The target is the LytTr DNA-binding domain-containing protein from Arcicella.

Target sequence: MNLQPLRPAPFGNFTVKVINLLGKKYLLVPDQAKMRRVLLKDIVRLEGVRNYTLIHLTNGEVMISSRTLKVYDYVLEGADFLRIHKAHLINMKCLHRYEAEGMFAVMQNKDKISISRRKRKDFQDRIAIK

Starting antibody Fv (heavy chain H: and light chain L:, each numbered sequentially; target residues carry no prefix): VH: QVQLQQSGAELSKPGASVKMSCKASGYTIDDVEMHWIKQRPGQGLEWIGYIVPEVGDTEYNQNFKDKATLTADKSSSTAYMELSSLTSEDSAVYYCARDTITGLYWGQGTTLTVSS VL: DIQLTQSPSSLAVSAGDNVTMSCKSSQSVLHKVLRRNFLAWYQQKPGQSPKLLIYWASSRHSGVPDRFTGSGSGTDFTLTISRVQVEDLAIYYCHQFLSRNTFGGGTKLEIK

Backbone model:
């Protein structure tokens, strides 16, 4: 019974979460003064801009969230998303290819995302399992 | 709407410390950063820093790194700023302001007077 | 660090005049993905806290009269006030929030 938007809490009690609804997984995201349900499969990647997060959707929309990328990294830990850069969290189901020369993840929407040196091994290990 | 209520005016002596508060009320679904800004009498606005209460992260203007300490208490929806080693240069109005990615929404200010 | 330079530092005009003030940034404040300039204008009347007038360089905040117009992009920004009213007596500040936070020095508007 998690169909209601999360009630916003006073200062610092704000909750972003993954919910299951009718066999589909959604991310609950603050979008201006409202919570929005976004299908996980529709999220290509998340991008940190200071303490805001840009959520790039498969339809080309970019949502702006007032939560840090760290929050989404934690919330999406079990959902086939991978942090590949301090500013980039990608949906592994939306990964098109790995460009080893130059260390880029190329997403299905053609975005080319740099993989930081610190994250290279984790990324390589993750794509090897598939 | 988020409303910001700041603590009352402070009168302090040089060398002391002061801790002022900023209480948020209302829903803050789009708020990530709580900012603090200094304005000396007849002067412009000077950014001190911010805190991200959700994760506890802070960032400071370099000029205030050794002067100001920002904290927050999530259970009471209150942000705090402590100013240490007070001098007359610290006499000012101090604002808290919430960030909404469109700009800042300001509290009413706390006046600090530092005199011998 | 992105520096903001406002000009003029002050001006005095008659009620009904049009005024223009400038804010220049040392680096672009345009966010490439969002295609928004992370620049705002605030009005601070005597004895009051600053109030948001314009966000994203040109969008008026709710309740701001349409005689306030923000314009510009990248590094050069302008606030224009048409048909200035007596209640517009204030100091106007620009603010960038693309990289940390910086305020301009302010432009004081006086009404003769």

All structures here are computed models, and the binding outcomes drawn from them are predictions, not measurements.

## Step 1

The edits are H:Ile29→Leu + H:Glu33→Arg + L:Arg100→Lys. In the parent, the best design so far, H:Ile29 packs against Phe14, Pro30, Ala33, Lys34 and Met35. H:Glu33 hydrogen-bonds to Asn51, and L:Arg100 makes a backbone hydrogen bond to Arg50.

The predicted effect on binding is unfavorable. The variant cannot be placed reliably, though the reversed charge at H:33, near Arg50, is a plausible cause.

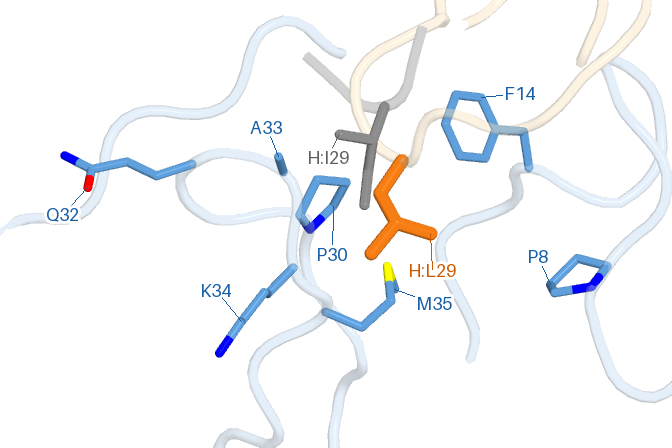
H:Ile29→Leu near Phe14, Pro30 and Met35, with the old side chain gray, the new one orange and target residues blue. Throughout, dashed lines are the polar contacts of just the one model drawn; the text follows the consensus of the predictions, so the two can differ.

## Step 2

Next comes H:Tyr50→Gln + L:Leu98→Tyr. H:Tyr50 packs against Asn51 and hydrogen-bonds to it, while L:Leu98 only grazes Arg50.

The complex is predicted to be looser than the parent's, and its geometry is uncertain. Glutamine can still hydrogen-bond but lacks a ring's packing surface, and the new tyrosine may crowd Arg50.

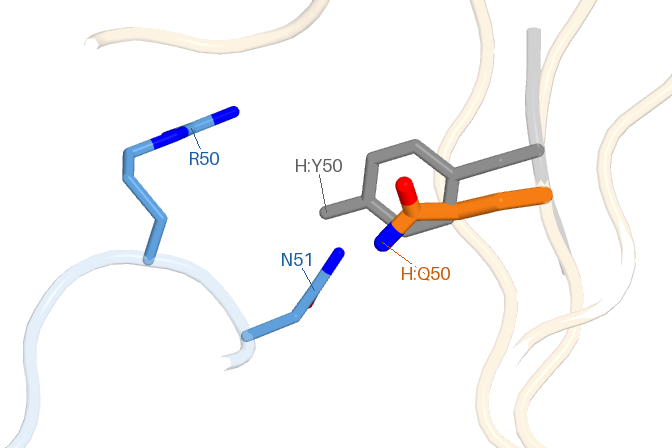
H:Tyr50→Gln beside Arg50 and Asn51.

## Step 3

This step tries H:Tyr27→Met + H:Val52→His + H:Asp99→Phe. H:Tyr27 has no lasting target contact, H:Val52 rests against Asn51, and H:Asp99 hydrogen-bonds to Tyr52.

These edits lower the predicted affinity, and no dependable binding mode emerges. Phenylalanine cannot reproduce the aspartate's hydrogen bond, which may be part of the cost.

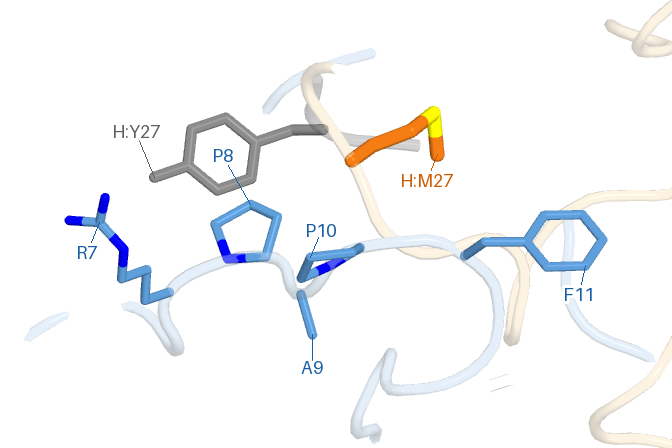
H:Tyr27→Met, overlaid on the parent's pose, near target residues Arg7 to Phe11.

## Step 4

The edits are H:Ile29→Phe + H:Pro53→Leu + H:Asp99→Asn. H:Ile29 lies against the patch around Phe14 and Pro30, H:Pro53 touches Phe11, and H:Asp99 bonds to Tyr52.

The computed effect on binding is unfavorable. With the pose unresolved, added bulk, a loop freed from its proline and a lost charge all remain suspects.

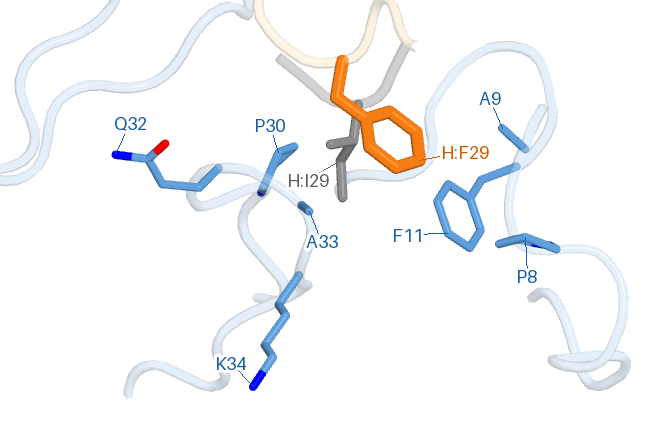
H:Ile29→Phe near Phe11, Pro30 and Lys34.

## Step 5

Now consider H:Asp30→Val + L:Leu34→Gly. H:Asp30 hydrogen-bonds to the backbone of Gln32 and Ala33 and, through its own backbone, to Ser66. L:Leu34 packs against Leu54 and Ile64.

The modelled complex is likely looser than the parent's, with no settled orientation. Valine's side chain cannot hydrogen-bond and glycine offers nothing to pack, so either edit could be responsible.

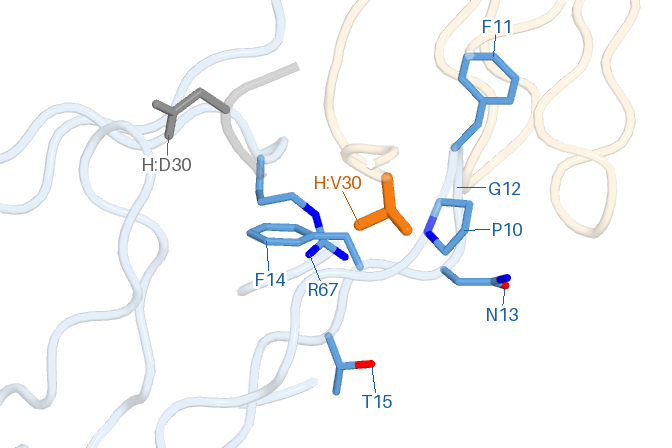
H:Asp30→Val, overlaid on the parent's pose, near Asn13, Phe14 and Arg67.

## Step 6

This step combines H:Glu33→Tyr + H:Met34→Tyr + H:Tyr50→Phe. H:Glu33 and H:Tyr50 both hydrogen-bond to Asn51, whereas H:Met34 makes no persistent target contact.

Predicted affinity falls, and the variant's placement is doubtful. Neighboring new rings may overcrowd CDR-H1, and phenylalanine lacks tyrosine's hydrogen-bonding hydroxyl.

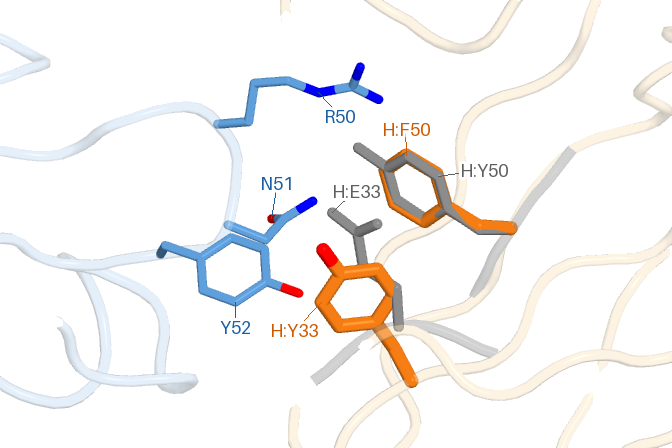
H:Glu33→Tyr + H:Tyr50→Phe, overlaid on the parent's pose, beside Arg50, Asn51 and Tyr52.

## Step 7

The edits are H:Ile29→Asn + L:Val33→Ser. Both old residues make nonpolar contacts, H:Ile29 with the Phe14 patch and L:Val33 with Leu54 and Val62.

The predicted effect on binding is favorable, and this variant becomes the parent. The binder shifts: H:Asn29 still touches Pro30 and makes a backbone hydrogen bond to Arg67, while L:Ser33 hydrogen-bonds to Glu47 on a target strand. H:Asp30 loses its bond to Ala33, but H:Asp99 gains a salt bridge with Arg50 and L:Phe38 packs against Val49. The smaller polar residues may allow a better overall seating, though their contributions cannot be separated.

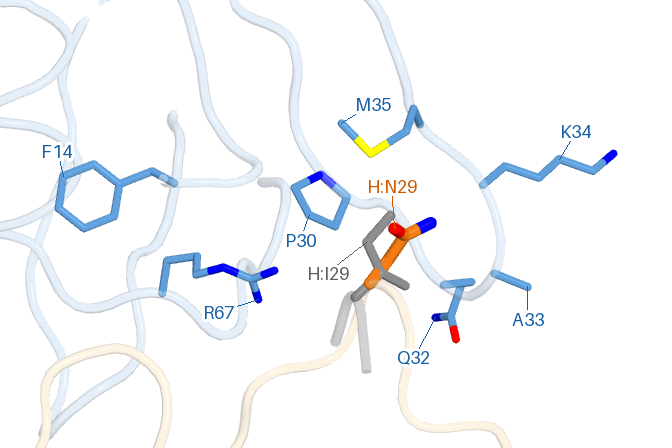
H:Ile29→Asn near Phe14, Pro30 and Arg67.

## Step 8

Next is H:Val55→Leu + H:Ile101→Leu. H:Val55 packs against Phe11 and Lys70. H:Ile101, in CDR-H3, packs against Tyr52 and Ile64 and makes a backbone hydrogen bond to Tyr52.

The complex is predicted to be tighter than the parent's, so both edits are carried forward. In a shifted pose, H:Leu55 meets Thr68, and H:Leu101 lies against Val49 and Tyr52. H:Asp31 gains hydrogen bonds to Asn51 and Thr68, while H:Glu33 and H:Tyr50 lose theirs to Asn51. Leucine branches farther from the backbone than valine or isoleucine, which may suit these surfaces.

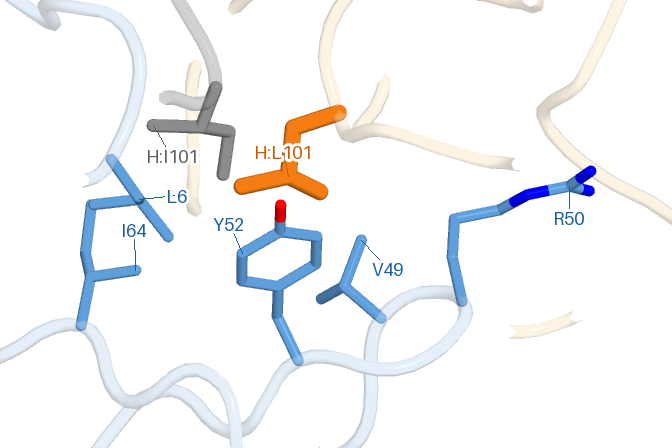
H:Ile101→Leu near Val49, Tyr52 and Ile64.

## Step 9

This step tries H:His35→Trp + H:Asp99→Asn. H:His35 just brushes Arg50, with which H:Asp99 forms a salt bridge.

These edits sharply reduce the predicted affinity. The binder moves, H:Trp35 finds no stable contact, and H:Asn99 only skims Tyr52. H:Asp31 loses contacts with Asn51 and Thr68, and L:Asn101 loses its hydrogen bond to Arg50. Neutralizing the aspartate probably weakens the hold on Arg50, although tryptophan's bulk may also contribute.

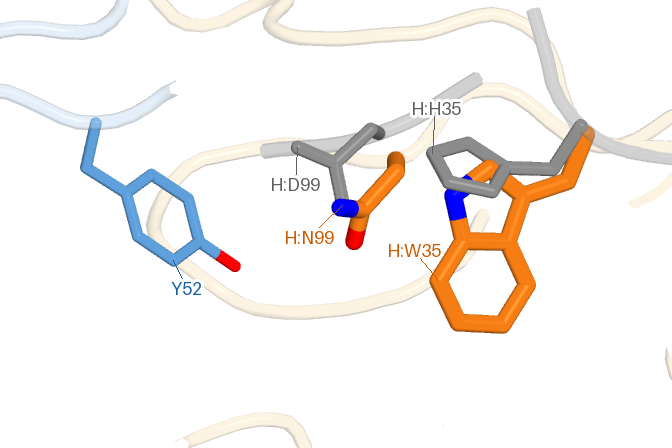
H:His35→Trp + H:Asp99→Asn near Tyr52, with the parent overlaid on the new pose.

## Step 10

The edits are H:Asp31→Glu + L:Leu34→Ser + L:Phe38→Leu. H:Asp31 forms a salt bridge with Arg67 and hydrogen-bonds to Asn51 and Thr68. L:Leu34 covers Leu54, and L:Phe38 covers Val49.

The predicted effect on binding is strongly unfavorable, and no trustworthy pose is found. Glutamate keeps the charge but may overreach, while both light-chain edits remove nonpolar surface facing the target's strands.

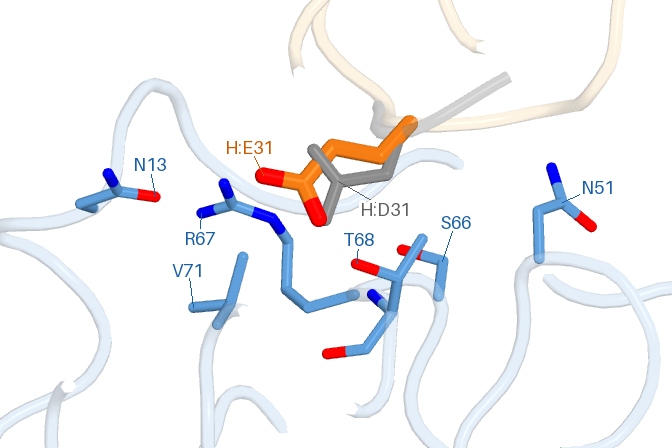
H:Asp31→Glu, overlaid on the parent's pose, near Asn51, Arg67 and Thr68.

## Step 11

Now consider H:Val32→Ile + H:Glu33→Gly + H:Thr100→Ser. H:Glu33 packs against Asn51, while H:Val32 and H:Thr100 make only glancing contact with Asn51 and Tyr52, respectively.

The modelled complex is likely tighter than the parent's, and this variant takes over as parent. H:Ile32 and H:Gly33 hardly touch Asn51, and H:Ser100 grazes Arg50 and Tyr52. These contacts do not explain the gain. Removing a glutamate that has lost its hydrogen bond may relieve crowding.

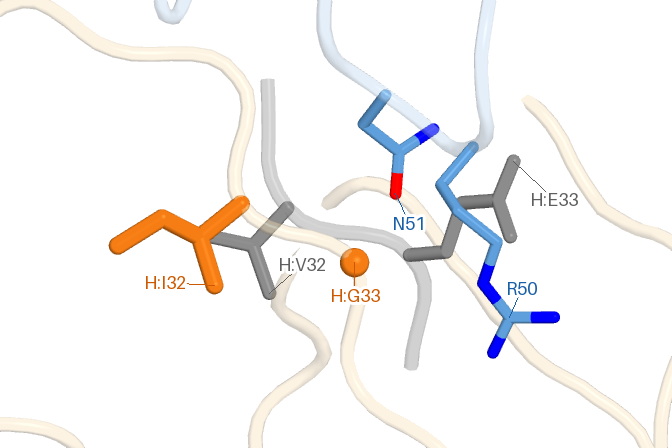
H:Val32→Ile + H:Glu33→Gly beside Arg50 and Asn51.

## Step 12

This step pairs H:Thr102→Lys + L:Phe97→Asp. H:Thr102 has no regular target contact, and L:Phe97 hydrogen-bonds to Arg50 through its backbone.

Predicted affinity decreases. H:Lys102 finds no steady partner. L:Asp97 keeps the backbone bond and adds a salt bridge to Arg50, but L:Arg100 and L:Asn101 lose their hydrogen bonds to that arginine. The new charge pair may cost more than it adds by disturbing an existing network.

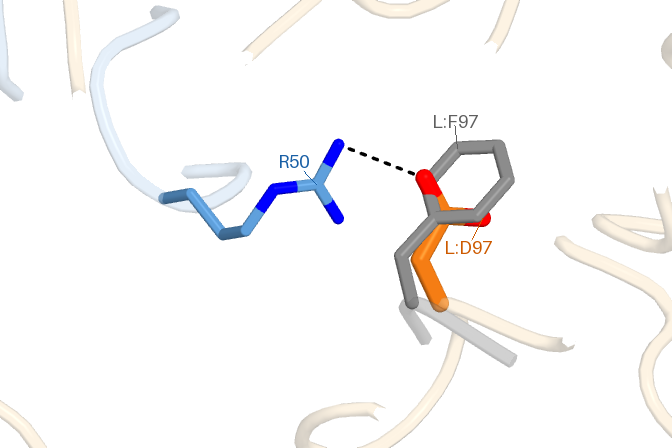
L:Phe97→Asp beside Arg50.

## Step 13

The edits are H:Glu54→Gln + H:Asp99→Asn. H:Glu54 lightly touches Phe11 and Gly12, and H:Asp99 holds Arg50 by packing and a salt bridge.

The computed effect on binding is strongly unfavorable. The binder repositions, with H:Gln54 against Tyr74 and H:Asn99 hydrogen-bonded to Asn51, Tyr52 and Ser66. H:Asp31 and H:Leu55 both leave Thr68. The new bonds apparently cannot repay the lost salt bridge and loop contacts.

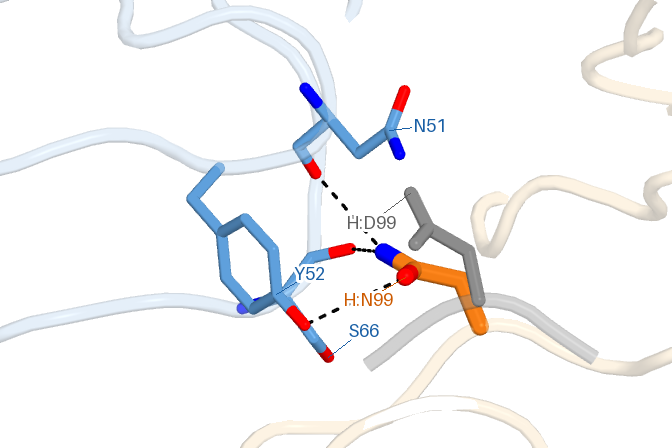
H:Asp99→Asn near Asn51, Tyr52 and Ser66, with the parent overlaid on the new pose.

## Step 14

Next comes H:Gly33→Pro + H:Leu55→Asn + H:Asp57→Glu. H:Gly33 grazes Asn51, H:Leu55 packs against Phe11 and Thr68, and H:Asp57 forms a salt bridge with Lys70 on a target helix.

The complex is predicted to be much looser than the parent's. In an altered pose, H:Pro33 presses against Asn51, but neither H:Asn55 nor H:Glu57 keeps a steady contact. H:Asp31 also loses contacts with Arg67 and Thr68. Polar asparagine probably suits Phe11 poorly, and proline may distort CDR-H1.

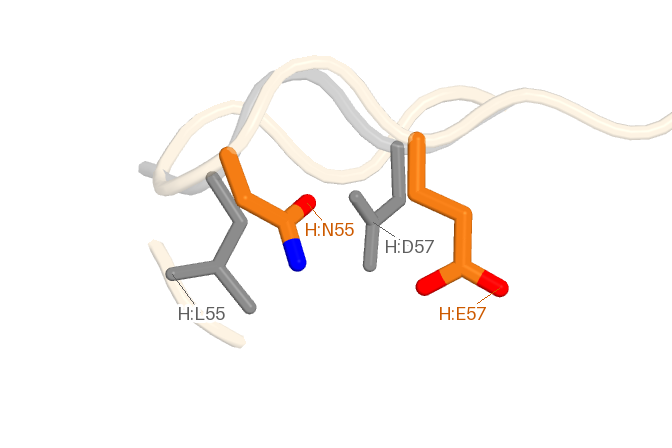
H:Leu55→Asn + H:Asp57→Glu, with the parent overlaid on the new pose and no target residue close enough to draw.

## Step 15

This step tries H:Asp99→Asn + L:Asn101→Asp. Both old residues engage Arg50, H:Asp99 by a salt bridge and L:Asn101 by a hydrogen bond.

The exchange lowers the predicted affinity. L:Asp101 and H:Glu59 now form salt bridges with Arg50, and H:Asn99 hydrogen-bonds to Tyr52, but the binder shifts and H:Asp31 and H:Leu55 lose Thr68. The charge's location seems to matter, perhaps because it helps set the whole pose.

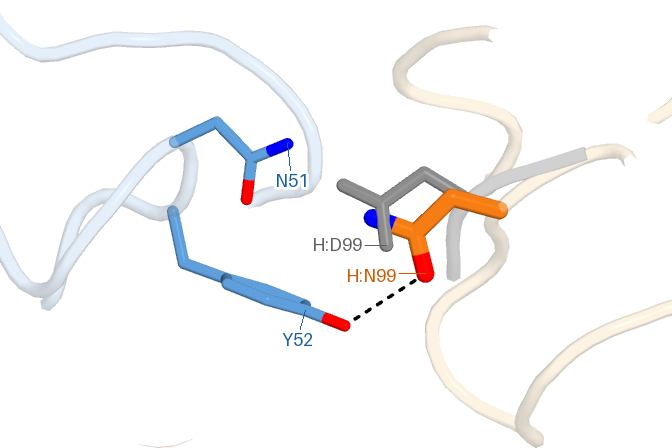
H:Asp99→Asn near Asn51 and Tyr52, with the parent overlaid on the new pose.

## Step 16

The edits are L:Phe97→Asp + L:Asn101→Asp. Both CDR-L3 residues hydrogen-bond to Arg50, L:Phe97 through its backbone.

The predicted effect on binding is strongly unfavorable, and the pose is uncertain. With H:Asp99 already paired to Arg50, the added carboxylates may repel it and each other.

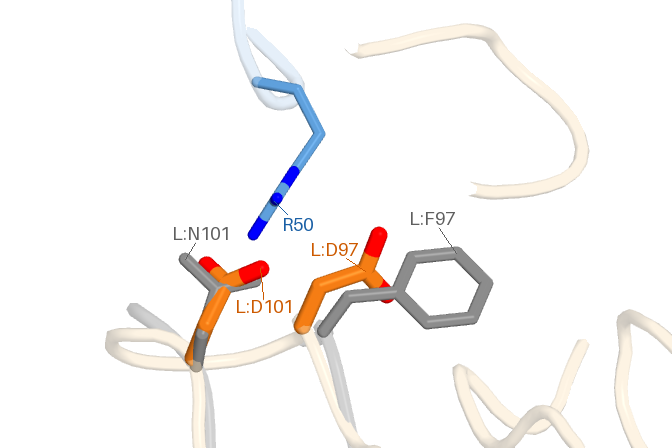
L:Phe97→Asp + L:Asn101→Asp, overlaid on the parent's pose, beside Arg50.

## What the predictions favor

The best design is the one from step 11, carrying H:Ile29→Asn + H:Val32→Ile + H:Glu33→Gly + H:Val55→Leu + H:Thr100→Ser + H:Ile101→Leu + L:Val33→Ser. It is predicted to bind far better than the start, with a confidently modelled interface.

Final sequence: VH: QVQLQQSGAELSKPGASVKMSCKASGYTNDDIGMHWIKQRPGQGLEWIGYIVPELGDTEYNQNFKDKATLTADKSSSTAYMELSSLTSEDSAVYYCARDSLTGLYWGQGTTLTVSS VL: DIQLTQSPSSLAVSAGDNVTMSCKSSQSVLHKSLRRNFLAWYQQKPGQSPKLLIYWASSRHSGVPDRFTGSGSGTDFTLTISRVQVEDLAIYYCHQFLSRNTFGGGTKLEIK

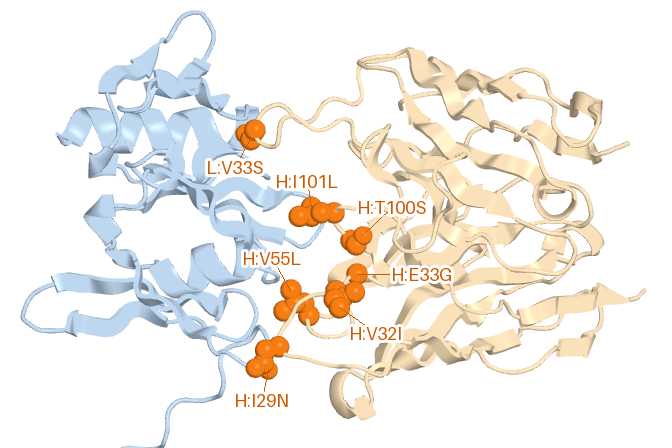
The final complex, with the target pale blue, the binder pale orange and side chains that differ from the start as orange spheres.

No edit is tested alone, so these preferences are inferences. Around the target's loop residue Arg50, the predictions favor aspartate at H:99, supported by hydrogen bonds from L:Asn101 and the backbones of L:Phe97 and L:Arg100. Short acidic side chains also serve at H:31, which engages Ser66, Arg67 and Thr68, and at H:57, opposite Lys70.

Nonpolar side chains supply the main packing: H:Leu101 on Val49 and Tyr52, L:Phe38 on Val49, L:Leu34 on Leu54, and H:Leu55 on Phe11 and Thr68. The charged strand residues suit polar partners, with L:Ser33 bonding to Arg45 and Glu47, and L:His31 to Glu47.

The predictions argue against removing the charge at H:99, adding aspartates to CDR-L3, shrinking L:Leu34, placing large nonpolar residues at H:29, or putting bulky or rigid ones at H:33. A new salt bridge is not favored when it comes at the expense of the existing bonds to Arg50 or the contacts with Thr68.